The target is EthD, the bacterial ethyl tert-butyl ether degradation protein: MIKLVMCVRRRPEMSRKEFQEYWRTHHGPLFQRFASAYKARRYVQSHTIDTPLNEDVRRSRGMSQEYDGVAEIWWESEEDFVDAISSAEGQRPRSVFLDDEAKFIDFSQSAAFFTQEHVLVKENG

Our starting binder is a nanobody: QLQLVESGGGLVQAGGSMRLSCAASRNTTGDVVGWHRQAPGKQRELVAKILYTYTVYADSVKGRFTISRDNTKNTVYLQMNSLKVEDTAVYYCAAYDLVALANYWGQGTQVTVSS

This is the structural model for those sequences.
Amino acid sequence: MIKLVMCVRRRPEMSRKEFQEYWRTHHGPLFQRFASAYKARRYVQSHTIDTPLNEDVRRSRGMSQEYDGVAEIWWESEEDFVDAISSAEGQRPRSVFLDDEAKFIDFSQSAAFFTQEHVLVKENG
Amino acid sequence: QLQLVESGGGLVQAGGSMRLSCAASRNTTGDVVGWHRQAPGKQRELVAKILYTYTVYADSVKGRFTISRDNTKNTVYLQMNSLKVEDTAVYYCAAYDLVALANYWGQGTQVTVSS
Repeated sequence: MIKLVMCVRRRPEMSRKEFQEYWRTHHGPLFQRFASAYKARRYVQSHTIDTPLNEDVRRSRGMSQEYDGVAEIWWESEEDFVDAISSAEGQRPRSVFLDDEAKFIDFSQSAAFFTQEHVLVKENG
Repeated sequence: QLQLVESGGGLVQAGGSMRLSCAASRNTTGDVVGWHRQAPGKQRELVAKILYTYTVYADSVKGRFTISRDNTKNTVYLQMNSLKVEDTAVYYCAAYDLVALANYWGQGTQVTVSS
């Protein structure tokens, strides 16, 4: 399994509430509709919450950046991702996702990168 | 604006080997480049594709075919070993530009495998 992590910032004309509402209620279902054709195994949106703890965590480490949320998308392998984005079945969903993302995400202020998970602490029942 | 020219096709006996070449008119390192084939009366199907070092193969050719890339020559190769009569088809080179979201195709080269 590999995971794409997207740290996203909203377009300047939107409030965080408007961004998160669009993301959850419009983009989310759009992704759900095409997830199988795109070979996505898992899709998670983590929405930044309004808490003074955000600034405290950043300040204690000298960090300056906050994002409006994080998207995470899993594929079985890097080869499956390459196949998904280049196949006839996956090219259209990719185009649809890119077009819709442009409506609410400021790409120039956002970040994306692939990761491999290493679970170091498990939740114990 | 990407031109692809296939070469290396022809007639070969079953069990034999053949290498196809796909020469591109520009550097394609960041593009998905590969081979599709179409036998008479059948739909065009993926054979193999490559992006950087990542490769994808059709199940029917795994272990027999190898795709590779020479970036100094802007050329992608398909090494076909242990050829079967079922591999007879027109083989097309294709490239997908991940930024422009555009597909490009060559004219095709005939591969005929005789028993």

The site is largely helical. On the target, acidic Glu78, Glu79 and Asp83 lie beside hydrophobic Val82 and Ile85, followed by Ser86, Ser87 and a stretch presenting Gln91, Arg94, Ser95, Leu98 and Asp99. All structures and binding effects here are inferred by computation, and none is observed experimentally.

We number each chain sequentially, without an antibody scheme. Mutations are always in the binder, and each round is compared with the best design so far, which we call the reference.

We begin with Thr55Ala, in CDR2, where the threonine only grazes target Glu79. The variant is predicted to associate less readily than the reference. Alanine makes no lasting contact, and the binder shifts. Its Gly30 and Leu51 reach target Arg94 and Ile85, but its Lys49 loses a salt bridge to target Asp83, which may outweigh those gains.

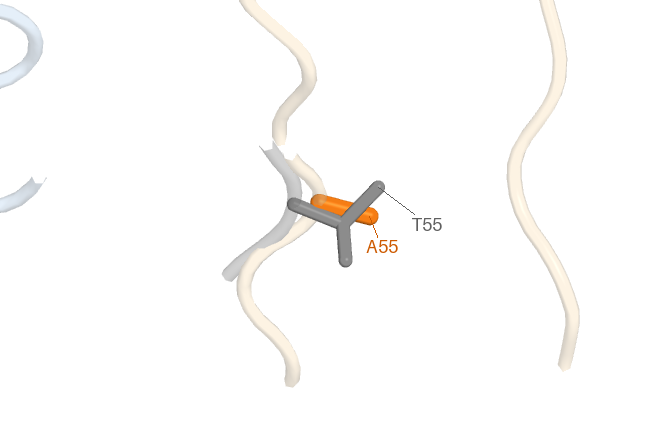
Thr55Ala, with the old binder laid onto the new pose, the old side chain gray and the new orange; target residues, blue in close-ups, are too distant to appear. The close-ups each come from a single predicted structure, whose polar contacts are dashed; the text counts only contacts that most of the models share.

Round two is Lys49Asn. This CDR2 lysine lies against target Asp83, forms that salt bridge and hydrogen-bonds to target Ser86. With asparagine in place, modelled binding is far worse. No reliable pose emerges, plausibly because a short, neutral amide supplies neither the reach nor the charge of lysine.

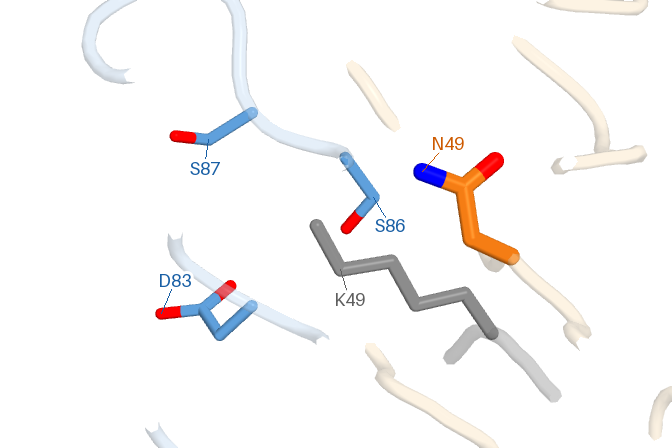
Lys49Asn beside target Asp83, Ser86 and Ser87.

Next, Val32Ala+Tyr54Phe+Tyr96Leu alters all three CDRs. Val32 rests on target Ser86, and Tyr96 on target Ser86 and Gln91. Tyr54 covers target Glu78, Glu79 and Val82, hydrogen-bonding to Glu78. We expect this variant to bind much more loosely. It cannot be placed with confidence, and we cannot separate the lost hydroxyl at 54 from the smaller side chains at 32 and 96.

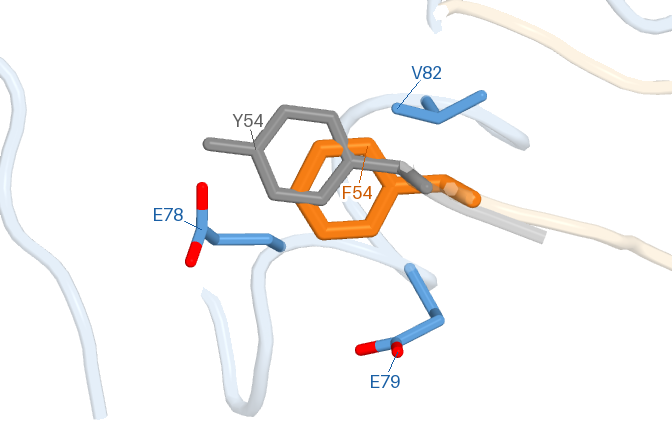
Tyr54Phe with target Glu78, Glu79 and Val82.

Leu51Ile+Tyr54Gly changes two CDR2 residues that both lean on target Val82. Set against the reference, this is a weaker binder in the prediction. Ile51 meets target Ile85, Gly54 hardly reaches Val82, and the pose moves, breaking the salt bridge to target Asp83. Reduced packing around Val82 may let the loop slide.

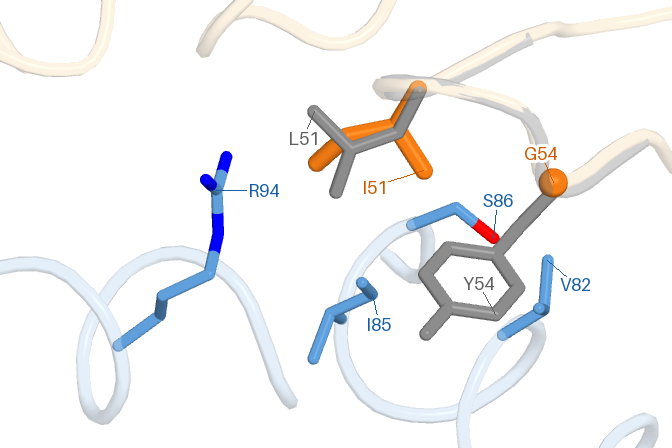
Leu51Ile+Tyr54Gly near target Val82, Ile85, Ser86 and Arg94, with the old binder laid onto the new pose.

In round five, Tyr54Ala+Leu101Phe replaces the same tyrosine and a CDR3 leucine touching target Ser95 and Leu98. Predicted affinity rises, and this becomes the reference. Ala54 keeps contact only with target Glu78, while Phe101 adds target Arg94 to the leucine's partners. The broader ring may compensate for the smaller residue at 54, though neither mutation is tested alone.

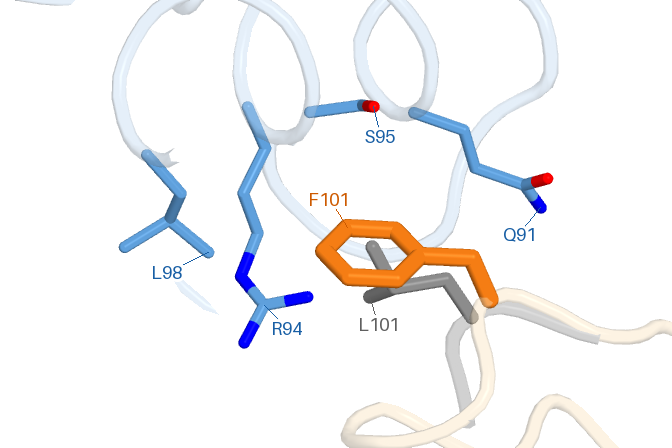
Leu101Phe among target Gln91, Arg94, Ser95 and Leu98.

Now consider Leu98Asp. The binder's own Leu98, in CDR3, sits against target Ile85 and Arg94, with a backbone hydrogen bond to the latter. The variant is computed to associate far less readily, and has no dependable pose. Aspartate might seem a partner for arginine, but the position probably needs a nonpolar surface against Ile85.

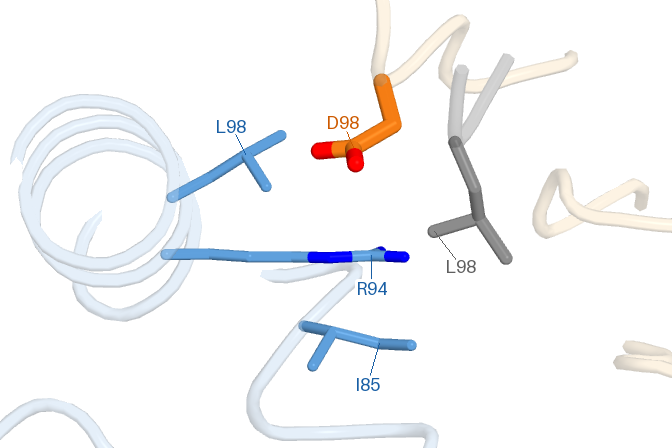
Leu98Asp with target Ile85, Arg94 and Leu98.

Val32Trp+Val56Tyr turns two valines into aromatics. Val32, in CDR1, now touches target Val82 and Ser86, and Val56, in CDR2, touches target Glu79 and Asp83. With both rings in place, predicted binding is much worse. There is no convincing complex to inspect, but one or both rings may be too bulky.

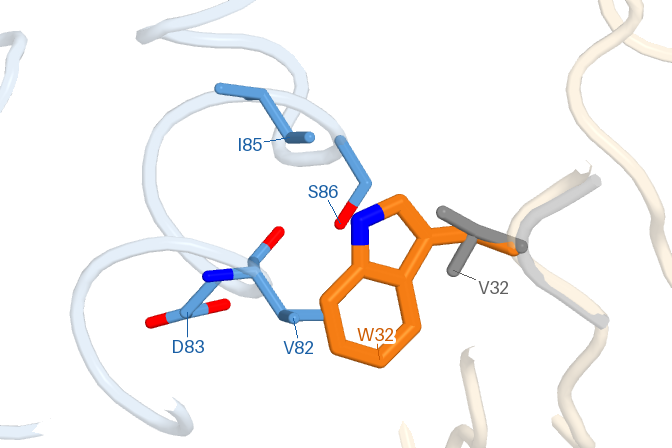
Val32Trp, laid onto the earlier pose, beside target Val82, Asp83, Ile85 and Ser86.

Round eight combines Val32Asn+Leu98Phe+Asn103Gln. It alters the valine on target Val82 and Ser86, the leucine on target Ile85 and Arg94, and a CDR3 asparagine hydrogen-bonded to target Gln91. The nanobody is expected to bind far more loosely. Its placement is uncertain, so added polarity at 32, bulk at 98 and length at 103 all remain possible causes.

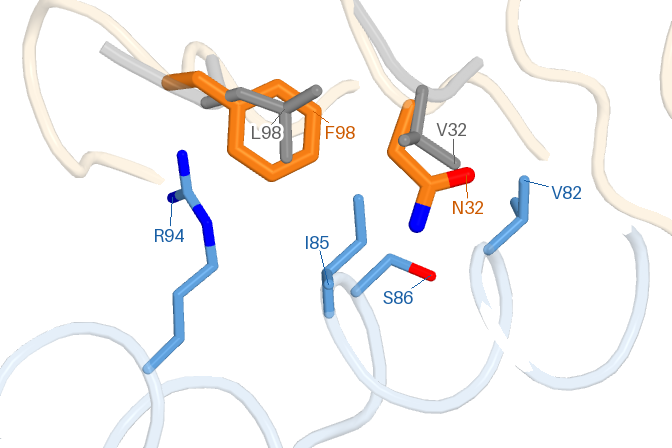
Val32Asn+Leu98Phe, laid onto the earlier pose, with target Val82, Ile85, Ser86 and Arg94.

Ala54Leu+Leu98Phe pairs that same phenylalanine with a change to the alanine touching target Glu78. The computed result is a weaker binder than the reference. Leu54 gains target Val82, while Phe98 keeps target Ile85 but loses both the packing and the backbone hydrogen bond with target Arg94. That loss seems the likelier cause.

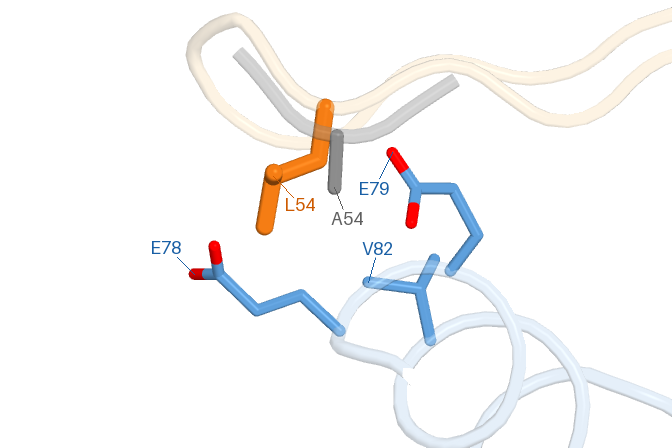
Ala54Leu against target Glu78, Glu79 and Val82.

Round ten is Ala54Val+Thr55Ala+Phe101Leu. Beforehand, Ala54 touches target Glu78, Thr55 brushes target Glu79, and Phe101 spans target Arg94, Ser95 and Leu98. Modelled affinity rises, and all three mutations enter the reference. Val54 covers target Glu78, Glu79 and Val82, and binder Val56 gains Val82 as binder Val32 loses it. Leu101 keeps only Ser95. Better CDR2 packing may explain the gain. Notice that Thr55Ala, unfavorable alone earlier, is carried along without evidence that it helps.

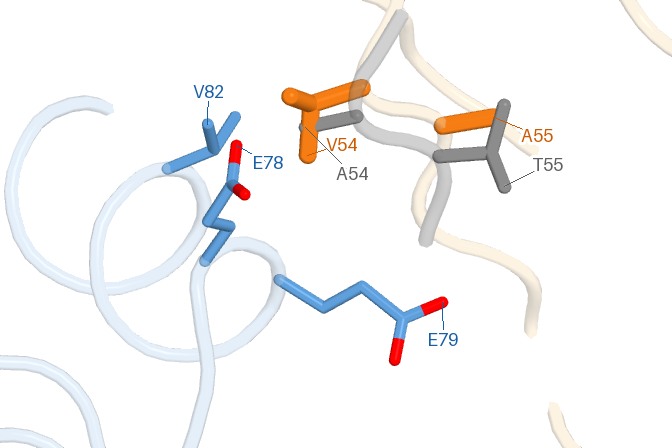
Ala54Val+Thr55Ala beside target Glu78, Glu79 and Val82.

Val54Glu+Val56Tyr then replaces the two valines sharing target Glu79 and Val82. This variant is predicted to associate much less readily, with no trustworthy pose. Glutamate would bring negative charge to an acidic patch, and tyrosine could crowd it.

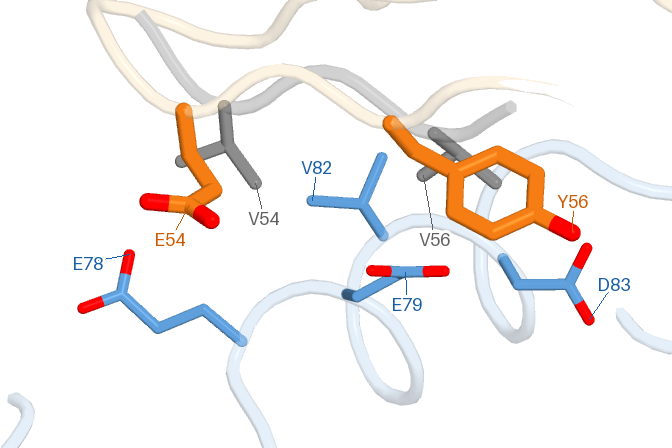
Val54Glu+Val56Tyr with target Glu78, Glu79, Val82 and Asp83.

Lys49Glu reverses the charge on the residue linking target Asp83 and Ser86. With glutamate there, computed binding is far worse. A hydrogen bond to Ser86 survives, and binder Tyr96 picks up target Ile85, but Asp83 now faces another acid. This suggests that the charge pairing matters more than the hydrogen bond.

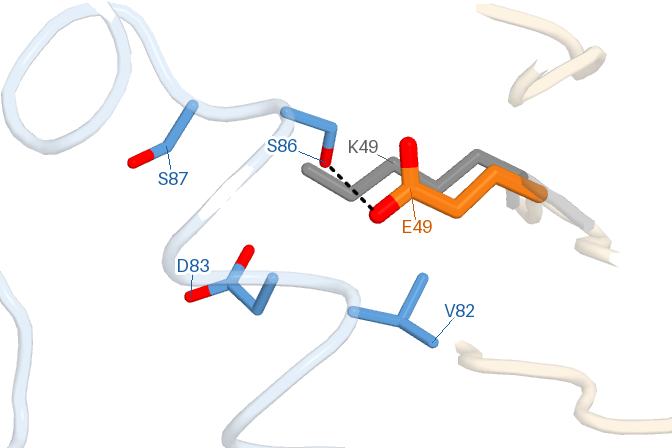
Lys49Glu near target Val82, Asp83, Ser86 and Ser87.

Val32Tyr+Lys49Thr+Tyr96Trp changes three residues that converge on target Ser86. After these mutations, we expect much looser binding. No clear pose is found. Threonine cannot form the salt bridge, and two larger side chains may overfill the space around the serine.

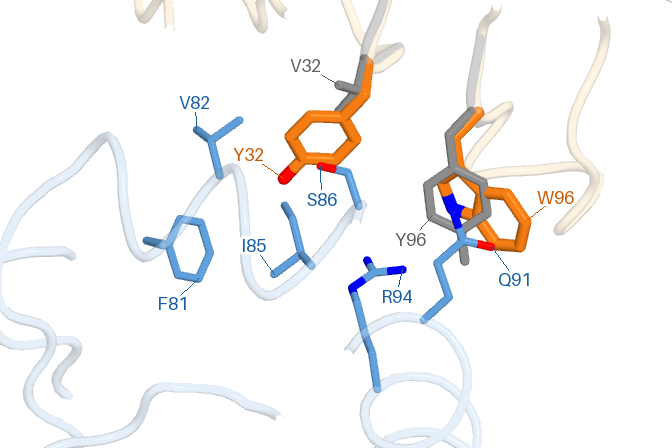
Val32Tyr+Tyr96Trp, laid onto the earlier pose, with target Phe81, Val82, Ile85, Ser86, Gln91 and Arg94.

Round fourteen takes us to CDR3 with Ala100Arg+Leu101Gly. Ala100 has no stable partner, and Leu101 touches only target Ser95. The variant is predicted to be a roughly equivalent binder, so the reference stays. Neither new residue holds a target contact, which suggests that the leucine contributes little here.

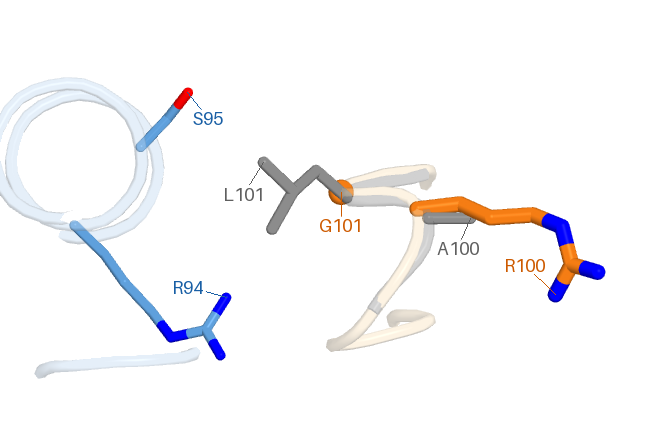
Ala100Arg+Leu101Gly near target Arg94 and Ser95.

Leu101Arg changes just that leucine on target Ser95. Predicted affinity rises, giving us a new reference. Arginine lies along target Ser95 and Leu98 and forms a salt bridge with target Asp99. It also approaches the positive charge of target Arg94, but the new pairing and packing apparently outweigh the repulsion.

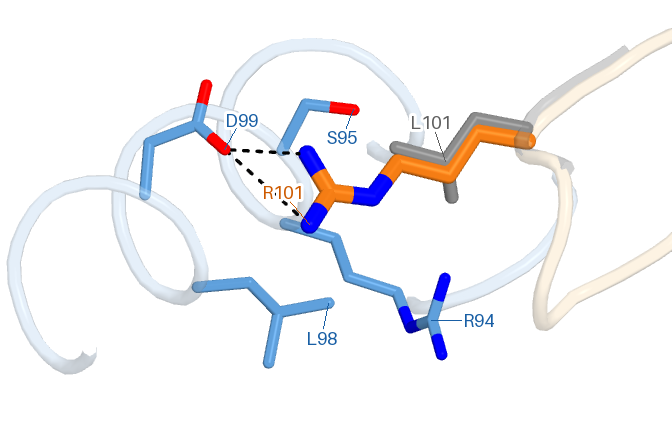
Leu101Arg among target Arg94, Ser95, Leu98 and Asp99.

Next comes Ala55Gly+Tyr96Lys+Leu98Val. Ala55 skims target Glu79, Tyr96 covers target Ser86 and Gln91, and binder Leu98 holds target Ile85 and Arg94. The variant is modelled as associating far less readily. Its pose is unresolved, though removing the ring and shortening the leucine could strip away much of CDR3's packing.

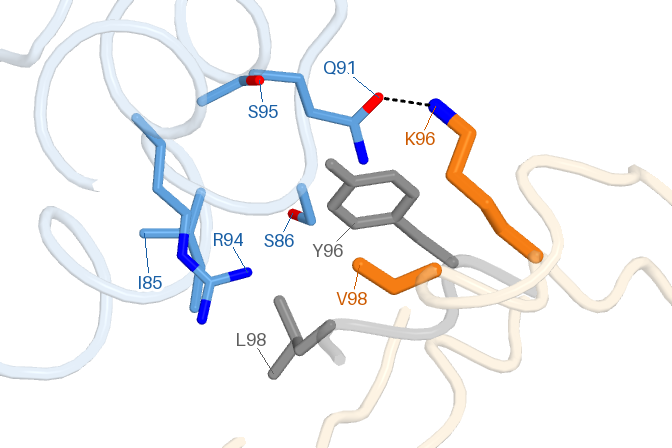
Tyr96Lys+Leu98Val with target Ile85, Ser86, Gln91, Arg94 and Ser95.

Val56Ile+Arg101Phe+Ala102Gln replaces the valine on target Glu79 and Val82, the arginine paired with target Asp99, and a CDR3 alanine with no regular contact. With these in place, predicted binding is worse. Ile56 adds target Asp83, Gln102 finds no partner, and Phe101 retains target Ser95 and Leu98. The missing salt bridge is the most plausible cost.

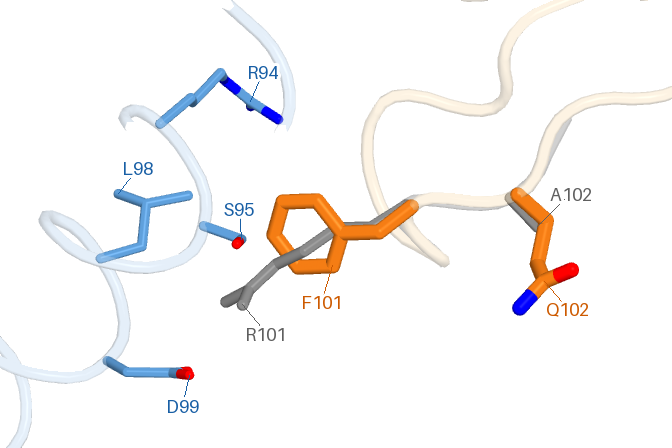
Arg101Phe+Ala102Gln beside target Arg94, Ser95, Leu98 and Asp99.

Lys49Asn+Asn103Tyr changes the lysine paired with target Asp83 and the asparagine bonded to target Gln91. Computed affinity falls sharply. Tyr103 keeps that hydrogen bond, rests against Gln91 and bonds to the backbone of target Ser86. However, Asn49 loses Asp83 and scarcely reaches Ser86, and binder Tyr96 loses that serine. The added contacts seem unable to replace the lysine's.

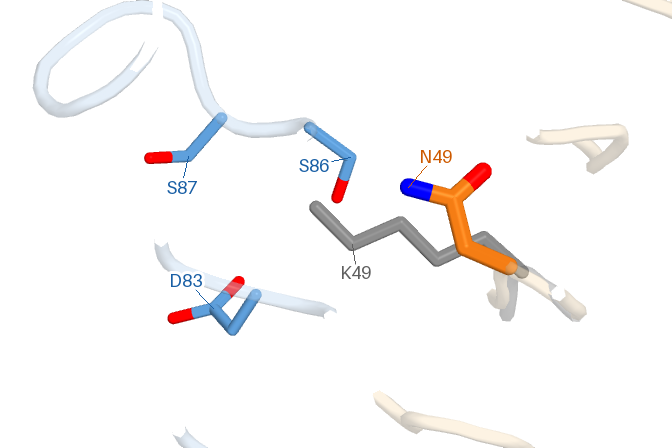
Lys49Asn with target Asp83, Ser86 and Ser87.

The best design overall is therefore the reference from round fifteen. It differs from the start by Tyr54Val+Thr55Ala+Leu101Arg and is predicted to bind far better, with a confidently modelled interface.

Here is its sequence: QLQLVESGGGLVQAGGSMRLSCAASRNTTGDVVGWHRQAPGKQRELVAKILYTVAVYADSVKGRFTISRDNTKNTVYLQMNSLKVEDTAVYYCAAYDLVARANYWGQGTQVTVSS

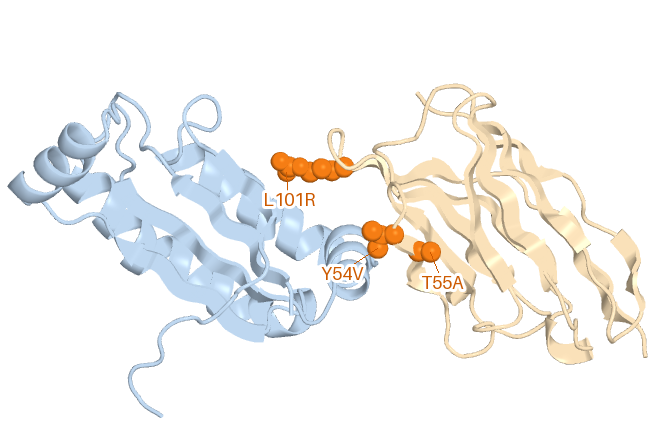
The whole final complex, with the target pale blue, the binder pale orange and the side chains of Tyr54Val+Thr55Ala+Leu101Arg as orange spheres.

So what does this target want from a binder? The predictions favor two long, positive side chains: Lys49 paired with target Asp83, and Arg101 paired with target Asp99. Single mutations support both, as they do a nonpolar residue at binder position 98, where leucine fits target Ile85 and Arg94 and keeps its backbone hydrogen bond.

The remaining preferences rest on combined mutations and are less certain. Aliphatic residues at binder positions 51, 54 and 56 cover target Val82, with valine sufficient at 54. Compact Val32 and aromatic Tyr96 meet target Ser86, and Asn103 offers a hydrogen bond to target Gln91.

The predictions argue against neutralizing or reversing the charge at binder position 49, or putting an acid at 98. More tentatively, they disfavor an acid or glycine at 54, large rings at 32, 56 or 98, and replacing the tyrosine at 96. Extra contacts elsewhere are not expected to repay a lost salt bridge.